Designing a minibinder for a thioesterase domain-containing protein

The target is a thioesterase domain-containing protein, modelled with this sequence: MSNEEHYRKLERMYASAPCNKYYAPTLQVGDGHAELIIPIRSDFFHSAGAVHGTVYFKALDDAAFFAVSSLVDDVFVLTVSFNIYLTRPISEGKMKSIGRVVHRSQRVFVAESEVVDSKGREIARGSGTFIRSTIPLSPEVNYNSIQ

The starting minibinder has this sequence: GRKVYVDAADSEDDSSRGVKDAYLEGDIVYIIFKSGEILILDMKEIKGNPGALVKSSDGNYYEVKQFVTLAEFDMILIEIKNLKTNKIYFVVIR

The two are predicted to dock like this:
Amino acid sequence: MSNEEHYRKLERMYASAPCNKYYAPTLQVGDGHAELIIPIRSDFFHSAGAVHGTVYFKALDDAAFFAVSSLVDDVFVLTVSFNIYLTRPISEGKMKSIGRVVHRSQRVFVAESEVVDSKGREIARGSGTFIRSTIPLSPEVNYNSIQ
Amino acid sequence: GRKVYVDAADSEDDSSRGVKDAYLEGDIVYIIFKSGEILILDMKEIKGNPGALVKSSDGNYYEVKQFVTLAEFDMILIEIKNLKTNKIYFVVIR
């Protein structure tokens, strides 16, 4: 299986995840790298009228997670821990999250991510630690060839 | 018993990690480096104490960056940083 085929299967798996009916993200996976876009909606808002921190975490974690997943072609990856810094509120436009692997070892991966707004300003950043799971990448998790 | 693995960041083999042996006695992790340096991690003292400093036999300080229990996988992950060299290690217990 080529690396390109792996990245496209990861994108299809992500699109099929039940939670993504709510967030409506788009994902692009490359070599140790991933980009994710979430369009802003008012139902993401907390009481003060800006996007709730949970959506920032979704964007940060998924970009870093799929950056790691690009390097792991046999099993689903798991987030172990994630540090998040919310640096700017957002209430319109879209989140663009950019993830990259910064360290890898036999058992543990570290990836960083940054979220920018439509003007390219940083609104959040973070770093996560990831491991391999025991769950195979297979059609059962929608890791699918072209339909 | 449970086994202790030590991974160095950005290394996939033992030749780059510089660790001779690692093992667990009760709640105490012993890491023996190929240099002869010994680092002792008391898990009771470092759990819940992010930023804790642990002094090795050579007088080097290691900062505990994270301590995570992954009960579903019967695993503990400890990230430490050697403050002299800035080298990061992942200690995996399972």

All the structures and effects described here come from computer predictions rather than measurements.

1. The starting design is our first reference, the best design so far, on which each mutant is built and against which it is judged. D10W replaces a binder loop aspartate that rests against target His103, hydrogen bonds to it, and pairs backbone to backbone with target Arg104. The mutant is predicted to bind more weakly. The model cannot place it with confidence, perhaps because tryptophan is too bulky for a loop lying so close to the target.

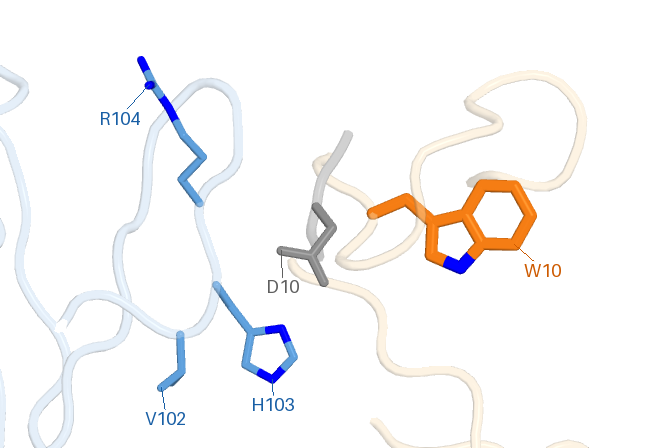
D10W laid onto the reference pose, with the old side chain in gray, the new one in orange, and target Val102, His103 and Arg104 in blue. Each close-up shows one of several predicted models, with close polar atoms joined by dashes; some don't hold up in repeat predictions, and the text doesn't count them.

2. D7Y+F73L changes two separate sites. Binder Asp7 hydrogen bonds to target Ser105 and the backbone of Gln106 and Arg107, and forms a salt bridge with that arginine; binder Phe73 leans on target Leu78. The pair is computed to be unfavorable, and no reliable pose emerges. Tyrosine probably cannot reproduce the network around a compact, charged aspartate, though either swap could be responsible.

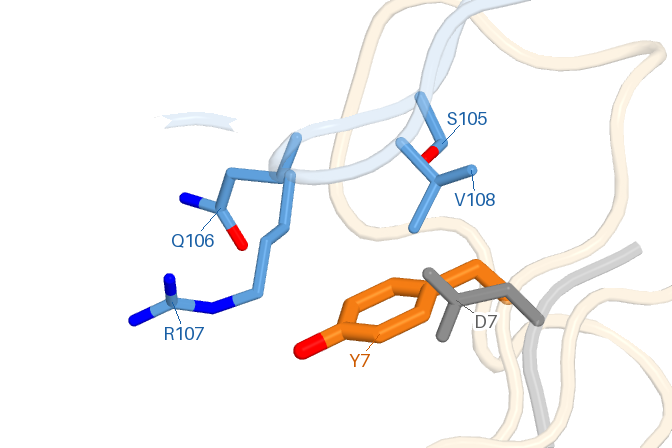
D7Y beside target Ser105, Gln106, Arg107 and Val108.

3. F90M+R94G alters the binder's last strand, where Phe90 sits against target Val108 and Val110, and Arg94 lies near the similarly positive target Arg107. This is a far poorer predicted binder, with no dependable placement. Any relief from charge repulsion may be outweighed by losing the aromatic ring or by putting a flexible glycine in a strand.

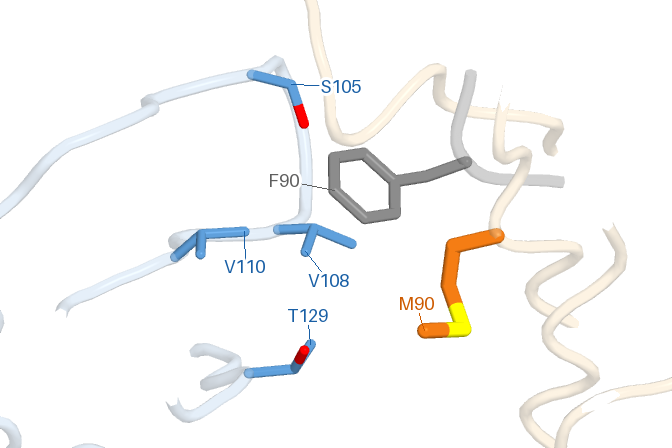
F90M with target Ser105, Val108, Val110 and Thr129.

4. F90I changes only the binder ring that covers target Val108 and Val110. By the model, the mutant is much less likely to bind, and its position on the target is uncertain. Isoleucine is hydrophobic and well suited to strands, so this site seems to need something more, probably phenylalanine's reach and flat face.

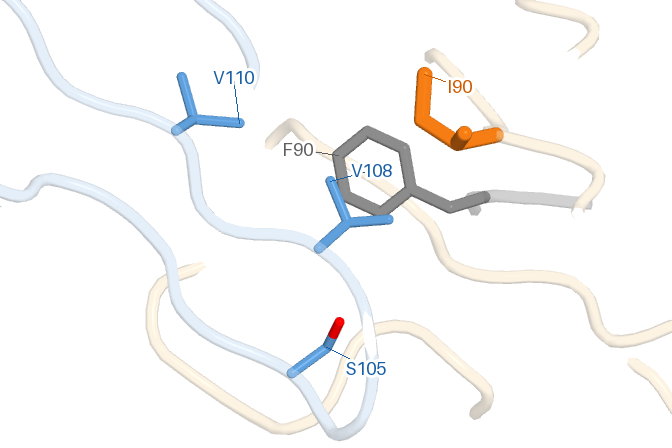
F90I near target Ser105, Val108 and Val110.

5. D10H+L77V swaps the binder aspartate at target His103 and the binder leucine touching target Val108. Predicted binding is essentially unchanged, so the starting design remains the reference. His10 loses the hydrogen bond to His103 but still rests on it and keeps the backbone pairing with target Arg104. Val77 meets target Val80, while binder Phe90 and Val92 pick up target Thr129 and Ile131, respectively. The lost hydrogen bond may be dispensable, or the new packing may compensate for it.

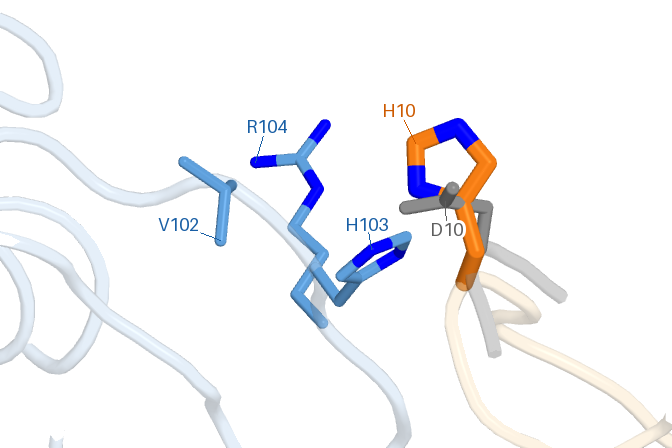
D10H alongside target Val102, His103 and Arg104.

6. S11V replaces a binder loop serine whose backbone hydrogen bonds to that of target Arg104. The mutant is predicted to bind much more tightly and becomes the reference. Val11 only grazes target Arg104, Ser105 and Gln106, while elsewhere binder Val92 settles against target Ile131. These contacts do not readily explain so large a gain. One possibility is that valine, which branches close to the backbone, restricts the loop to a useful shape.

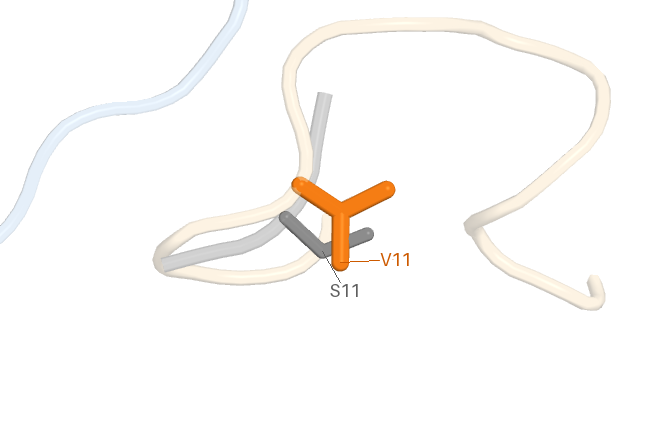
S11V, with no target residue near enough to be drawn.

7. L70V+V92M shortens one hydrophobic binder residue and lengthens another: Leu70 lies on target Val80, and Val92 on target Ile131. The combination is computed to be strongly unfavorable, leaving no trustworthy pose. Both sites stay nonpolar, so fit is the likelier problem. Valine may fall short, methionine may crowd its neighbors, or both.

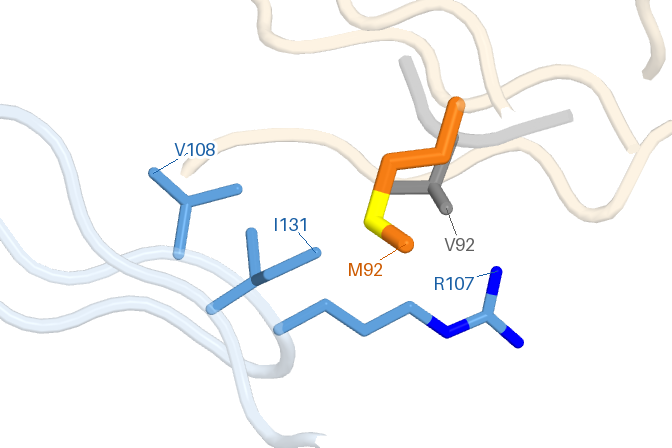
V92M with target Arg107, Val108 and Ile131.

8. D10G+L70S+F73W changes the binder's Asp10 at target His103 and Arg104, its Leu70 at target Val80, and its Phe73 at target Leu78. A much weaker binder is expected. Gly10 keeps only the backbone pairing with Arg104, Ser70 has no lasting contact, and Trp73 still meets Leu78. Binder Met75 gains target Val80 and binder Leu77 gains target Thr129, apparently too little to offset the losses, though the three swaps cannot be judged separately.

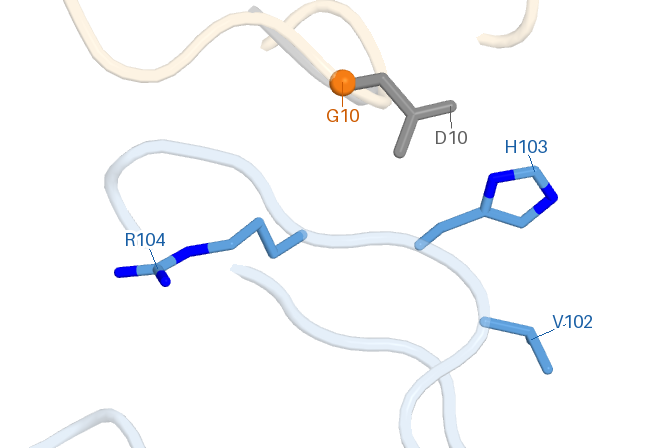
D10G next to target Val102, His103 and Arg104.

9. Y5F+E79L removes polar groups from binder Tyr5, which lies against target Arg107, and binder Glu79, which just brushes target Thr129. The mutant is predicted to bind far more weakly. With no convincing pose, the cause is unclear; the hydroxyl or the carboxylate may support the interface or the binder's own sheet.

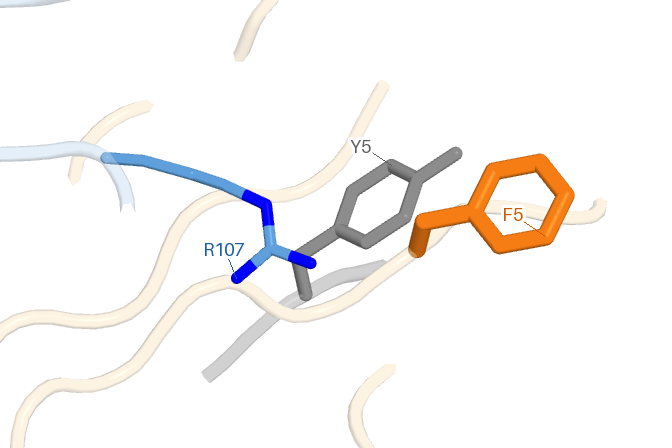
Y5F laid onto the reference pose beside target Arg107.

10. E25K reverses the charge of a binder strand residue that has no consistent contact with the target. The swap is computed to be highly unfavorable, and the model no longer settles on a pose. Direct contacts cannot account for this. The reversal might disturb the binder's fold or reduce its attraction to the target's arginine-bearing patch.

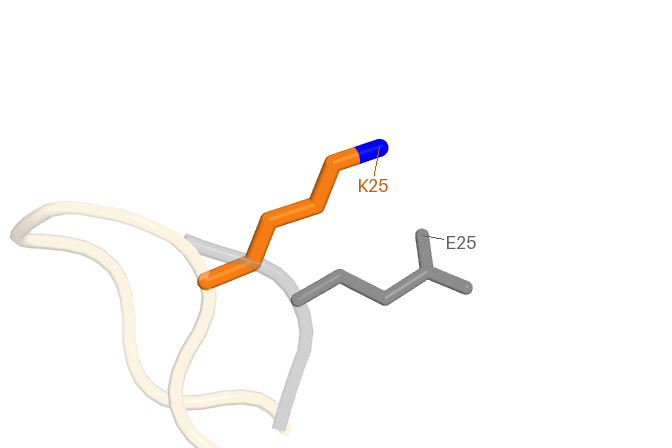
E25K, with no target residue within drawing distance.

11. A9M+E12T changes two binder loop residues. Ala9 touches target His103, and Glu12 lies along target Arg104 and forms a salt bridge with it. The result is a far better predicted binder, and both swaps join S11V in the reference. Met9 stays on His103, while Thr12 gives up the salt bridge and nestles against target Arg104 and Ser105. Binder Asp14 gains a hydrogen bond to target Gln106, and binder Phe90 loses target Val110. A snug loop may matter more than that charge pair, although neither swap can take the credit alone.

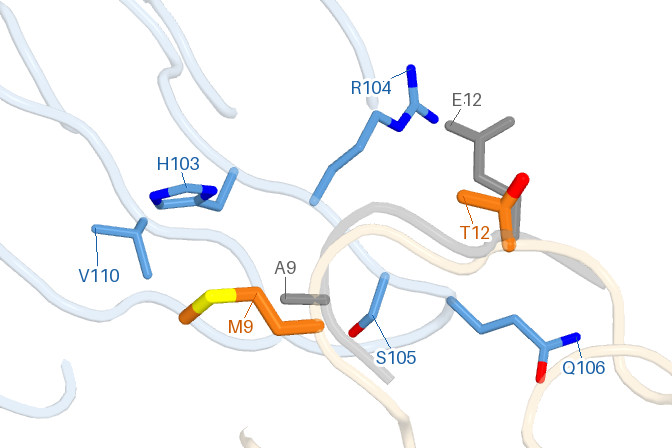
A9M and E12T with target His103, Arg104, Ser105, Gln106 and Val110.

12. D7L+F73L puts leucine in place of binder Asp7, the hub of polar bonds to target Ser105 through Arg107, and binder Phe73, now touching target Leu78 and Ile135. By the model, binding becomes far less likely, and the pose is unresolved. A leucine side chain can form neither hydrogen bonds nor salt bridges, which offers a plausible cause. However, both Asp7 mutants also carry F73L, so the lost ring could matter as well.

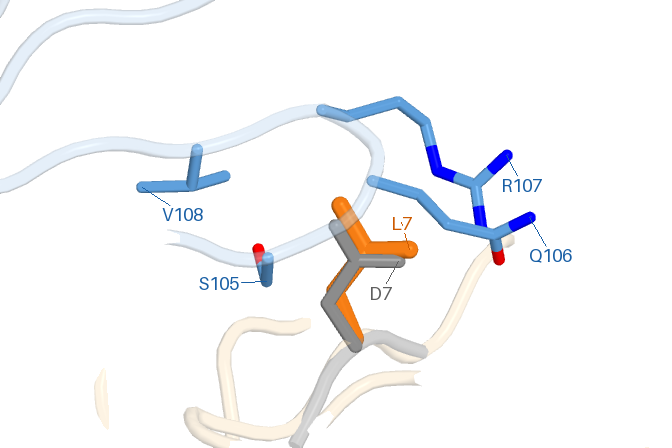
D7L laid onto the reference pose, with target Ser105, Gln106, Arg107 and Val108.

13. S16L+L70M+R94Q involves three binder residues: Ser16 has no regular target contact, Leu70 rests on target Val80, and Arg94 skims target Arg107 and Arg132 through Thr134. This mutant is expected to be a stronger binder, and all three swaps enter the reference. Met70 spans target Leu78, Val80 and Ile131, whereas Leu16 finds no steady partner and Gln94 only grazes Thr134. Flexible methionine covering more of the hydrophobic patch is an appealing explanation, but the other swaps, including the removal of a positive charge, may contribute.

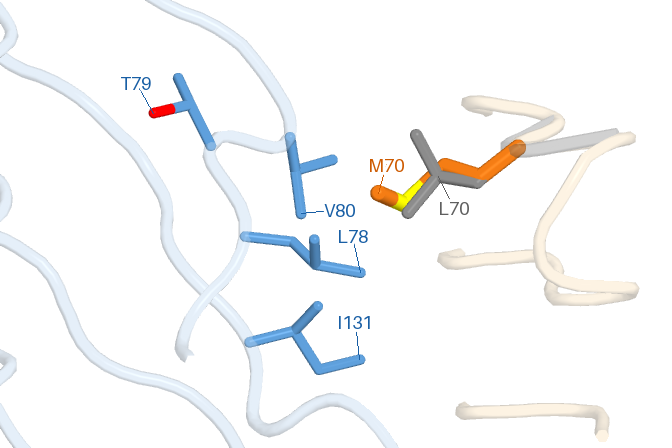
L70M with target Leu78, Thr79, Val80 and Ile131.

14. A8S adds a hydroxyl to a binder strand residue in only glancing contact with target Ser105. The mutant is predicted to bind much more weakly. Ser8 touches the target just as lightly, but its neighbors suffer: Asp7 loses its salt bridge to target Arg107, and Asp10 loses its hydrogen bond and packing with target His103. The serine probably shifts this stretch of the binder out of alignment.

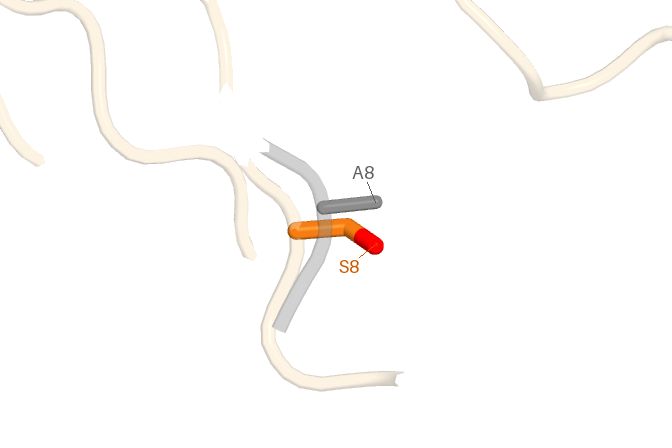
A8S, with no target residue close enough to appear.

15. M9A+M70L+F73Y restores two original residues and adds a hydroxyl to a third. In the reference, binder Met9 touches target His103, binder Met70 covers target Leu78, Val80 and Ile131, and binder Phe73 meets Leu78. The trio is computed to be very unfavorable, so the reference stands. Ala9 and Tyr73 keep those partners, but Leu70 reaches only Val80. Binder Val92 also loses Ile131, while binder Phe90 regains target Val110. Thinner coverage of the hydrophobic patch is a likely cause, though no single swap is isolated.

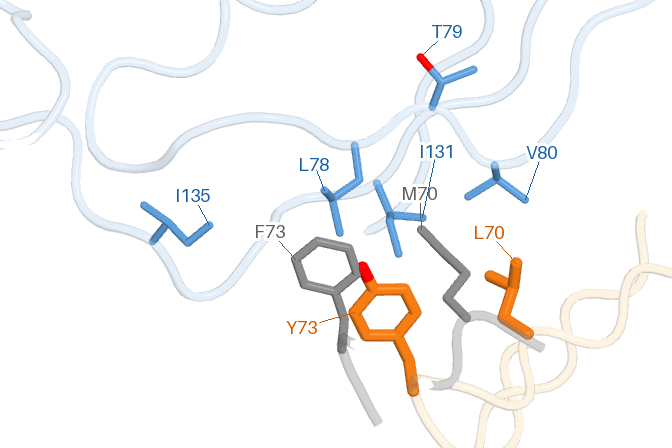
M70L and F73Y with target Leu78, Thr79, Val80, Ile131 and Ile135.

The best design overall is mutant 13, which carries A9M+S11V+E12T+S16L+L70M+R94Q. It has a confidently modelled interface and is predicted to bind much more tightly than the start. Its sequence is: GRKVYVDAMDVTDDSLRGVKDAYLEGDIVYIIFKSGEILILDMKEIKGNPGALVKSSDGNYYEVKQFVTMAEFDMILIEIKNLKTNKIYFVVIQ

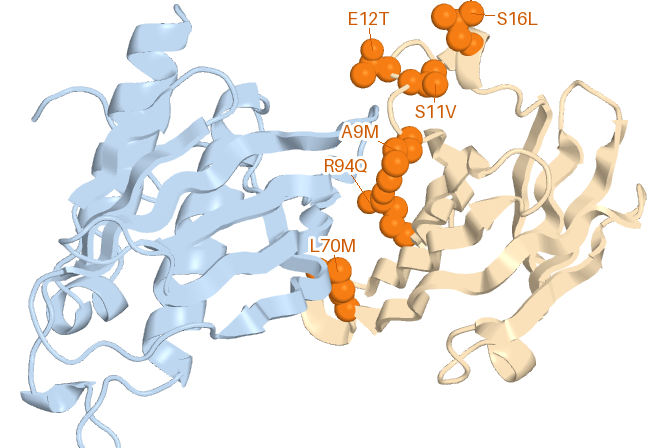
The final complex, with the target in pale blue, the binder in pale orange, and side chains that differ from the start as orange spheres.

The predictions favor a binder that serves two regions of this target. Along the polar stretch from target His103 to Arg107, the binder supplies a compact, negative Asp7 for hydrogen bonds and a salt bridge, an aromatic Tyr5 against Arg107, and backbone pairing from Asp10 to Arg104. Around these, the model prefers alanine at binder position 8, valine at 11, and Met9 together with Thr12.

On the target's hydrophobic strands, the predictions favor broad, well-fitted nonpolar coverage. Binder Met70 bridges target Leu78, Val80 and Ile131, supported by binder Phe73 on Leu78, Val68 and Leu77 on Val80, and Met75 and Val92 on Ile131. The ring of binder Phe90 covers target Val108, and binder Gln66 adds hydrogen bonds to target Ser81 and Thr129.

The clearest things to avoid in the binder, each computed to be unfavorable alone, are tryptophan at 10, isoleucine at 90, serine at 8 and lysine at 25. Replacing Asp7 or Phe73, or shrinking residue 70, also looks risky, though that evidence comes only from combined swaps. Residues with little or no target contact deserve care too, since they produce some of the large predicted changes in both directions.